Biochemist: The target is a DNA-binding protein from Pseudomonadota, possibly just one domain of it. Its sequence is: MTLRTADEAKAELRAKGVSITQWAIANRFSPNLVFEVLGGRKKCVRGQTHEIAIKLGLKAGEICVDPASALESSRFVA

The starting binder is an antibody Fv: VH: EVQLVESGGGLVQPGGSLRLSCAASGFTFSDFTMHWVRQAPGKGLEWVSAISANSSFIYYADSVKGRFTISRDNSKNTLYLQMNSLRAEDTAVYYCARLYLGDDYSEDDRDVWGQGTLVTVSS VL: DIQMTQSPSSLSASVGDRVTITCQASQDINNYLNWYQQKPGKAPKLLIYDATSLETGVPSRFSGSGSGTDFTFTISSLQPEDIATYYCQQTFDYPITFGQGTKVEIK

Folding the sequences together gives this model.
């Protein structure tokens, strides 16, 4: 998977006619935090900025919905 | 220790200009969005402007758009506010701030304010 | 723009009283609300972040509650040093906006 830069993410949203605020609200993010991530914030390591950075394509990673299962392996269970 | 120190305030006539500076120390200035917030004498807090870490996003309150310009020099750890076409209603203490905006709170994301610098716009 | 309506604009209470300040946002801001204390001649000081979380070093008599549009700030037992003006602040979307402020005095 090819990562985007912040400028590429902005350009892609513009090309689709979607404002940054529309995208943020549609994904249940604070628009201000999306602006932080696109504006060069460095510490997007957990919480909403982690999720935002992944969903914008700025970094690779996973979004864990249940913190208790973060270190579990996938297994088939009867 | 994290500090923000504003300077450049003073008395100016309506229509005049001032440039405020904010010297930052004790943190990696280039990692953060920086803000100006003002408070007119006896009044509440009014957010004025913000500039993102890499300067790609700049925001202004409607009351100052077209008259104020926010900028930063990350090599000097300094935030600026150029204020032109000043009006009596711009009279306020101006604060430089690093604001917590609702992410995962940590020591590196703590709210930081300067002491403020007074701008008086009067004949 | 998101308007923050804070009430009351001022109040007087006795030492030991429970004090409640409310803040209403003009749209859903989830928990992106902070509460500040400001004493005369000083910069504002963050007390409550993310609507309900207490900043380090802030006494436990301060608390915040609410989400969405309706938020409450409480001082469970007012102390003399709590004389100040209190502000709510939304951080959800630009422009960042504050409530009008509540001046708290001791009778």
């Amino acid at each position: 998977m090819t990562l985007r830069t912040a400028d590429e993410a902005k350009a892609e949203l513009r090309a689709k006619g979607v404002s940054i605020t529309q995208w943020a609200i549609a994904n249940r993010f604070s628009p201000n935090l999306v602006f932080e991530v696109l504006g060069g914030r460095k510490k997007c390591v957990r919480g909403q900025t982690h999720e935002i950075a992944i969903k914008l394509g700025l970094k690779a990673g996973e979004i864990c919905v249940d913190p208790a299962s973060a270190l579990e392996s996938s297994r088939f269970v009867a | 220790e994290v500090q923000l120190v504003e300077s450049g305030g003073g008395l100016v006539q309506p229509g005049g200009s001032l440039r405020l500076s904010c010297a930052a120390s004790g943190f990696t200035f280039s990692d953060f969005t920086m803000h100006w917030v003002r408070q007119a004498p006896g009044k509440g807090l009014e957010w004025v402007s913000a500039i993102s870490a890499n300067s790609s996003f700049i925001y202004y309150a409607d009351s100052v758009k077209g008259r104020f310009t926010i900028s930063r020099d990350n090599s000097k750890n300094t935030l600026y506010l150029q204020m032109n076409s000043l009006r009596a209603e711009d009279t306020a203490v101006y604060y430089c701030a690093r604001l917590y905006l609702g992410d995962d709170y940590s020591e590196d994301d703590r709210d930081v304010w300067g002491q403020g610098t007074l701008v008086t716009v009067s004949s | 723009d998101i308007q923050m309506t804070q009430s009351p604009s001022s109040l007087s209470a006795s030492v030991g009283d429970r004090v409640t300040i409310t803040c209403q946002a003009s749209q859903d801001i989830n928990n992106y609300l902070n509460w500040y204390q400001q004493k005369p001649g000083k910069a504002p000081k963050l007390l409550i972040y993310d609507a309900t979380s207490l900043e380090t070093g802030v006494p436990s008599r301060f608390s915040g509650s609410g989400s969405g549009t309706d938020f409450t700030f409480t001082i469970s037992s007012l102390q003399p040093e709590d004389i100040a003006t209190y502000y709510c602040q939304q951080t959800f979307d630009y422009p960042i906006t504050f409530g009008q402020g509540t001046k708290v005095e001791i009778k």

Where does it sit?

Structural biologist: It covers the target helix carrying Asn32, Phe35 and Gly39, and the basic loop that follows, from Arg41 to Arg46. The structures and outcomes here are all predictions, with no measured affinities behind them. Numbering is sequential along each chain; binder residues carry VH or VL, and unlabelled residues are the target's.

Biochemist: Call the best design so far the template. How does the first candidate, VH N54D with VL N30R, fare?

Structural biologist: It scores above the start and becomes the template. In CDR-H2, VH Asp54 keeps the backbone-to-backbone hydrogen bond with Gly39 but loses the asparagine's additional bond there. In CDR-L1, VL Arg30 reaches the backbone of Arg28, where VL Asn30 has no steady contact. Either edit could be responsible.

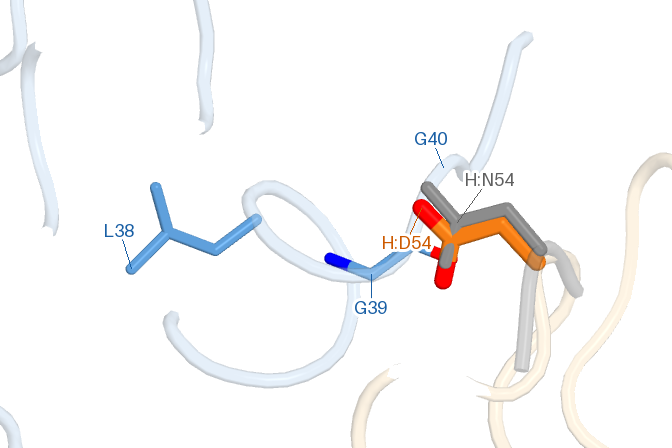
VH N54D beside target Leu38, Gly39 and Gly40, with the old side chain gray, the new one orange and target residues blue. The close-ups each come from a single predicted structure, whose polar contacts are dashed; the text counts only contacts that most of the models share.

Biochemist: What about VL Y94H?

Structural biologist: That scores above the template and is carried forward. This CDR-L3 position keeps its backbone hydrogen bond to Asn32 but gives up the tyrosine's packing against Asn32 and Phe35. A smaller ring may fit more easily, though the contacts don't explain the gain.

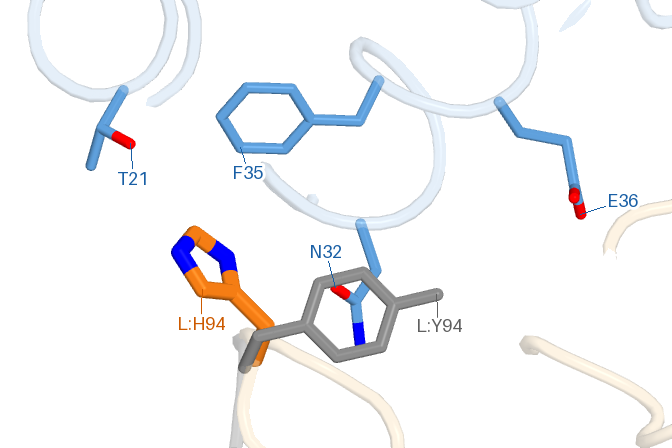
VL Y94H with target Thr21, Asn32, Phe35 and Glu36.

Biochemist: And VH S52H/F57W with VL H94I?

Structural biologist: The candidate falls below the template. VH His52 gains contact with Phe35 and Glu36, and VL Ile94 rests against Asn32, but VH Trp57 loses the phenylalanine's contacts with Ile20, Leu38 and Gly39. The backbone bonds from VH Ala53 and VH Asp54 to Gly39 also go, suggesting that extra bulk pushes CDR-H2 away.

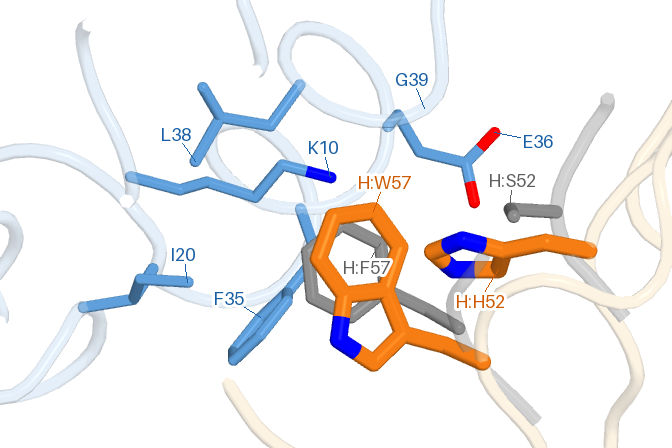
VH S52H/F57W among target Lys10, Ile20, Phe35, Glu36, Leu38 and Gly39.

Biochemist: What does VH D31Y/T33S/D54G do?

Structural biologist: It scores about level, so the template stays. In CDR-H1, VH Tyr31 adds a backbone bond with Lys42 and contact with Lys43, while VH Ser33 preserves the hydrogen bond to Glu36. VH Gly54 loses packing against Gly39 and Gly40 but keeps the backbone bond, which needs no side chain.

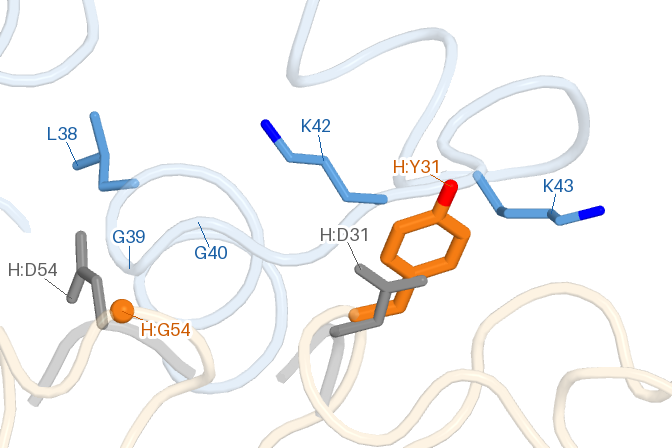
VH D31Y/D54G near target Gly39, Gly40, Lys42 and Lys43.

Biochemist: How about VL F92L alone?

Structural biologist: Essentially a tie, and it isn't kept. VL Leu92 loses the ring's contact with Ile25, yet still lies against Ser30 and Pro31 and keeps its backbone bonds to Ser30 and Asn32. The aromatic ring seems dispensable.

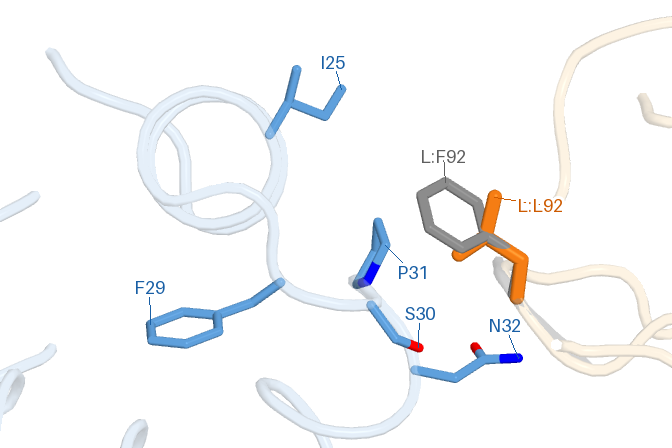
VL F92L beside target Ile25, Ser30, Pro31 and Asn32.

Biochemist: And VH S56A/S106T with VL R30L?

Structural biologist: Again level, leaving the template unchanged. Both VH positions only graze the target, before and after. VL Leu30 gives up the hydrogen bond to Arg28 but also removes a positive charge beside that arginine, so the effects may cancel.

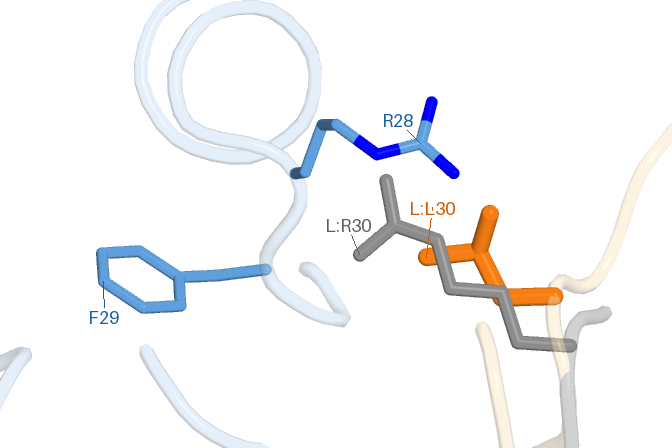
VL R30L next to target Arg28 and Phe29.

Biochemist: What happens with VH L101F and VL F92I?

Structural biologist: Together they score below the template. In CDR-H3, VH Phe101 leans on Asn32 and Leu33 instead of Glu36, and the salt bridge from VH Asp108 to Lys43 disappears. VL Ile92 loses the packing and backbone bonds that leucine preserves. Branching near the backbone may suit this position poorly, but the edit isn't isolated.

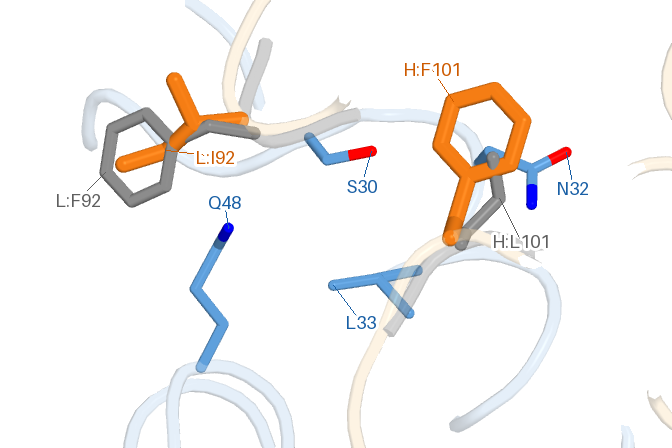
VH L101F and VL F92I with target Ser30, Asn32, Leu33 and Gln48, the old binder overlaid on the new pose.

Biochemist: Where does VH S106K with VL R30L/D93S land?

Structural biologist: About even with the template, which stands. VH Lys106 finds no steady partner, VL Leu30 trades the hydrogen bond to Arg28 for packing, and VL Ser93 lets go of Pro31. VH Asp103 loses its hydrogen bonds to Gln48 and Thr49, while VH Tyr105 gains contact with Arg41. Why the losses cost so little is unclear.

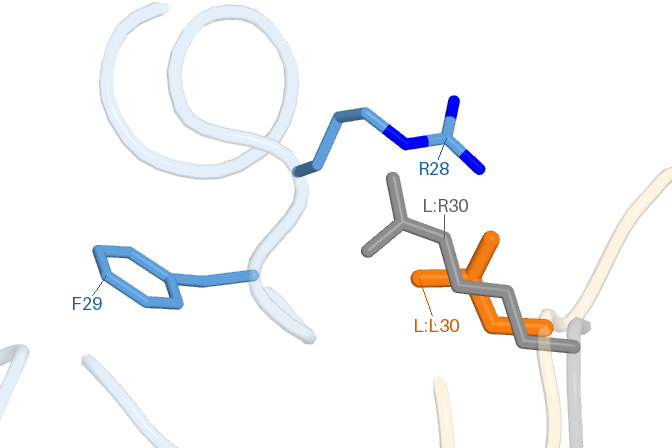
VL R30L alongside target Arg28 and Phe29.

Biochemist: And VH Y59S by itself?

Structural biologist: There is no real change, so it is set aside. Removing this CDR-H2 ring removes its contact with Phe35. Meanwhile VH Ser56 gains a hydrogen bond to Lys10 and VH Thr33 settles against Glu36, perhaps compensating.

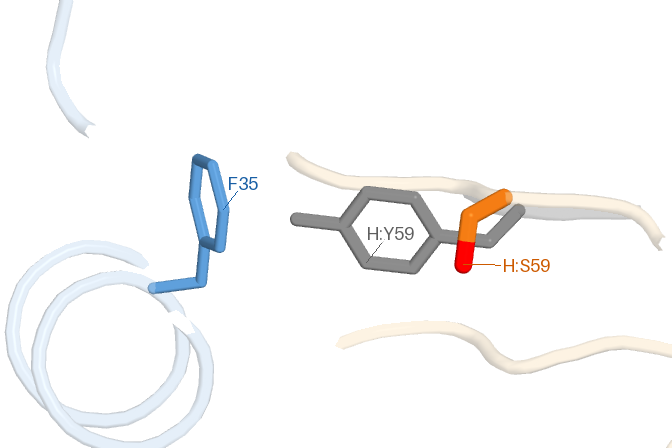
VH Y59S beside target Phe35.

Biochemist: What about VL F92H/H94W?

Structural biologist: That candidate scores far below the template. The backbone bonds survive, and VL Trp94 even adds a hydrogen bond to Asn32 and packing with Asn32 and Phe35. VL His92, however, no longer rests against Ile25 or Ser30. Polarity at VL 92 or bulk at VL 94 could be the cost.

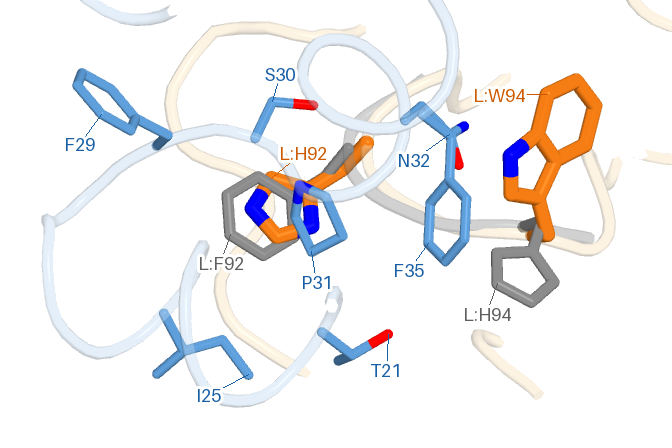
VL F92H/H94W with target Ile25, Ser30, Pro31, Asn32 and Phe35.

Biochemist: How does VH F32Y/F57L/Y59S compare?

Structural biologist: It comes out above the template and replaces it. VH Leu57 keeps the phenylalanine's contacts with Lys10, Ile20, Phe35 and Leu38, a largely hydrophobic patch, while leaving Gly39. VH 32 has no steady contact either way, and VH Ser59 only brushes Phe35. VH Ser56 bonds to Lys10, and VH Thr33 swaps its hydrogen bond to Glu36 for packing. Since VH Y59S alone is neutral, the gain probably involves the other edits or the combination.

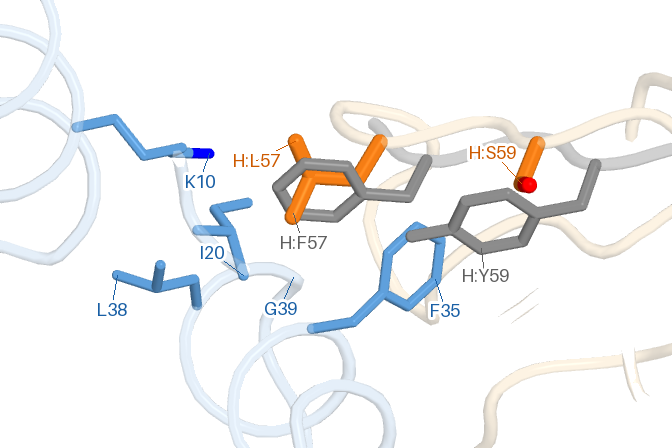
VH F57L/Y59S among target Lys10, Ile20, Phe35, Leu38 and Gly39.

Biochemist: And VH A50F/S52D?

Structural biologist: Far below the new template. VH Phe50 makes no steady contact despite its size, and VH Asp52 loses the serine's close fit against Phe35 and Gly39. VH Ala53 also loses its backbone bond to Gly39. As with histidine at VH 52, CDR-H2 seems to be displaced, here perhaps by bulk or charge.

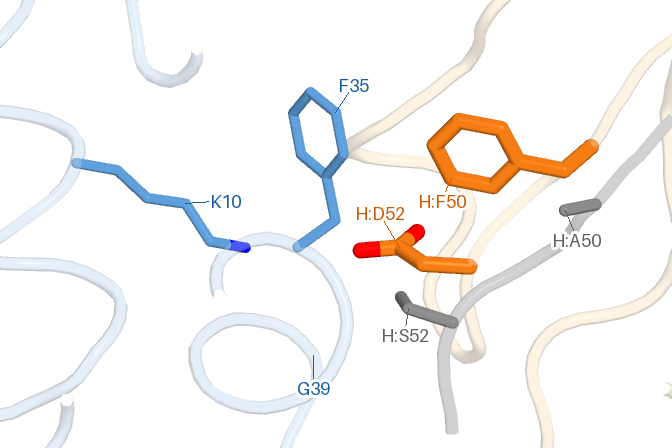
VH A50F/S52D near target Lys10, Phe35 and Gly39.

Biochemist: What does VH A53V/D54P give?

Structural biologist: It also scores far below. VH Val53 keeps the alanine's contacts with Gly39 and Gly40, but VH Pro54 loses both its packing and its backbone bond to Gly39. Asparagine, aspartate and glycine can all make that bond, so proline's lack of an amide hydrogen is a plausible cause, though the valine may contribute.

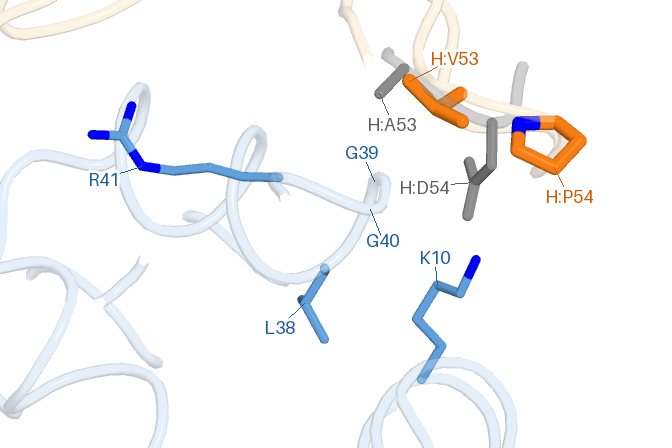
VH A53V/D54P beside target Leu38, Gly39, Gly40 and Arg41.

Biochemist: How about VH L57D with VL N31T?

Structural biologist: The candidate drops far below the template. VH Asp57 leaves the hydrophobic patch for a salt bridge with Arg41, and the pose shifts. VL 31 has no steady contact before or after, so the likelier problem is a charge where Ile20, Phe35 and Leu38 favor a nonpolar partner.

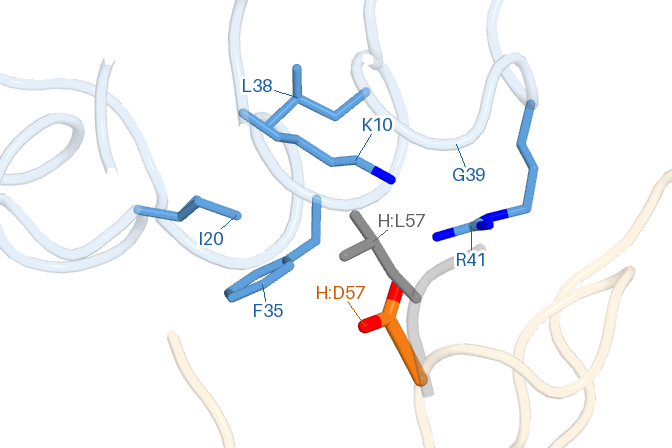
VH L57D with target Lys10, Ile20, Phe35, Leu38 and Arg41.

Biochemist: And VH S56D/L101Y/S106D?

Structural biologist: It scores on a par with the template and isn't adopted. VH Asp56 turns a hydrogen bond with Lys10 into a salt bridge, but sits near the negative Asp7. VH Tyr101 presses against Asn32, Leu33 and Glu36, which leucine only skims. VH Asp106 pairs with Arg46 as VH Asp104 loses that pairing, so gains and costs may balance.

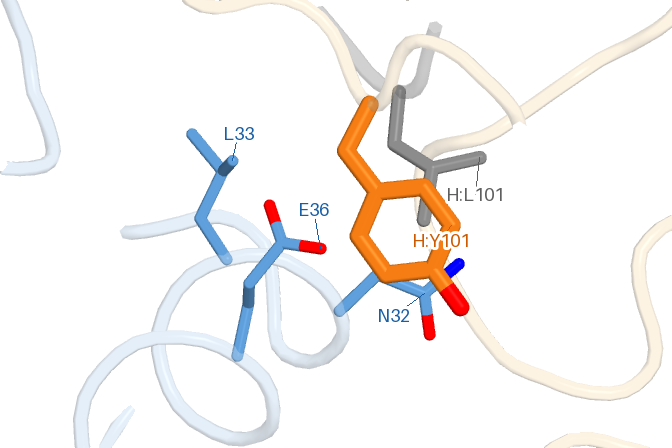
VH L101Y beside target Asn32, Leu33 and Glu36.

Biochemist: What about VL I96L?

Structural biologist: This edit scores above the template and is kept. In CDR-L3, VL Leu96 nestles against Asn32, which isoleucine hardly reaches, although VL His94 loses its backbone bond to that residue. Leucine and isoleucine are the same size, so the benefit probably comes from shape.

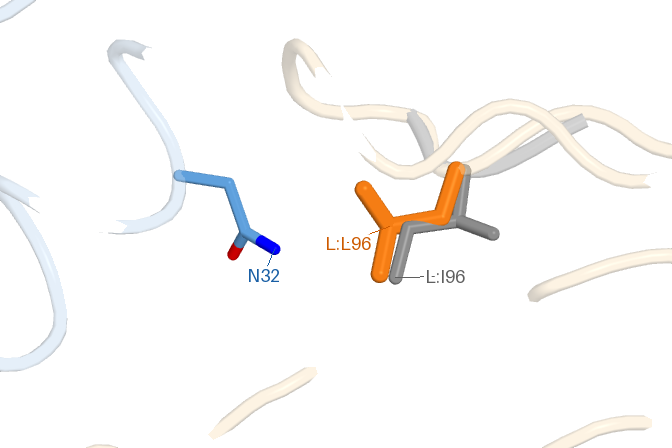
VL I96L next to target Asn32.

Biochemist: Which design is best overall?

Structural biologist: That one, carrying VH F32Y/N54D/F57L/Y59S and VL N30R/Y94H/I96L. It scores far above the start, and its interface is predicted with confidence. Its sequence is: VH: EVQLVESGGGLVQPGGSLRLSCAASGFTFSDYTMHWVRQAPGKGLEWVSAISADSSLISYADSVKGRFTISRDNSKNTLYLQMNSLRAEDTAVYYCARLYLGDDYSEDDRDVWGQGTLVTVSS VL: DIQMTQSPSSLSASVGDRVTITCQASQDIRNYLNWYQQKPGKAPKLLIYDATSLETGVPSRFSGSGSGTDFTFTISSLQPEDIATYYCQQTFDHPLTFGQGTKVEIK

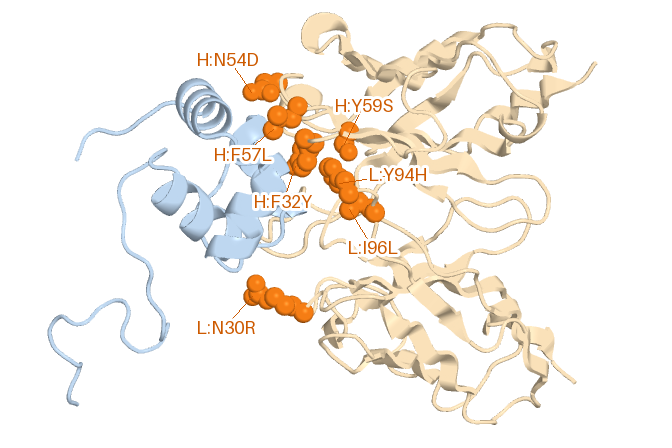
The whole final complex, with the target pale blue, the binder pale orange and side chains that differ from the start as orange spheres.

Biochemist: So what does this target want from a binder?

Structural biologist: The predictions favor close backbone contact at both ends of the helix. At Gly39, that means VH 53 and VH 54 free to hydrogen-bond, small residues at VH 50 and VH 52, and leucine or phenylalanine at VH 57 on the neighboring hydrophobic patch. Around Ser30 to Asn32, they favor phenylalanine or leucine at VL 92, histidine at VL 94 and leucine at VL 96. Polar contacts complete the modelled interface: a hydroxyl at VH 33 for Glu36, VH Asp103 for Gln48 and Thr49, and VH Asp104 for Arg46.

They disfavor crowding CDR-H2, proline at VH 54, aspartate at VH 52 or VH 57, isoleucine or histidine at VL 92, and tryptophan at VL 94, though each of those warnings comes from combined edits. Extra rings and salt bridges bring no automatic gain; the predictions favor side chains that fit while leaving the backbone bonds at Gly39 and Ser30 in place.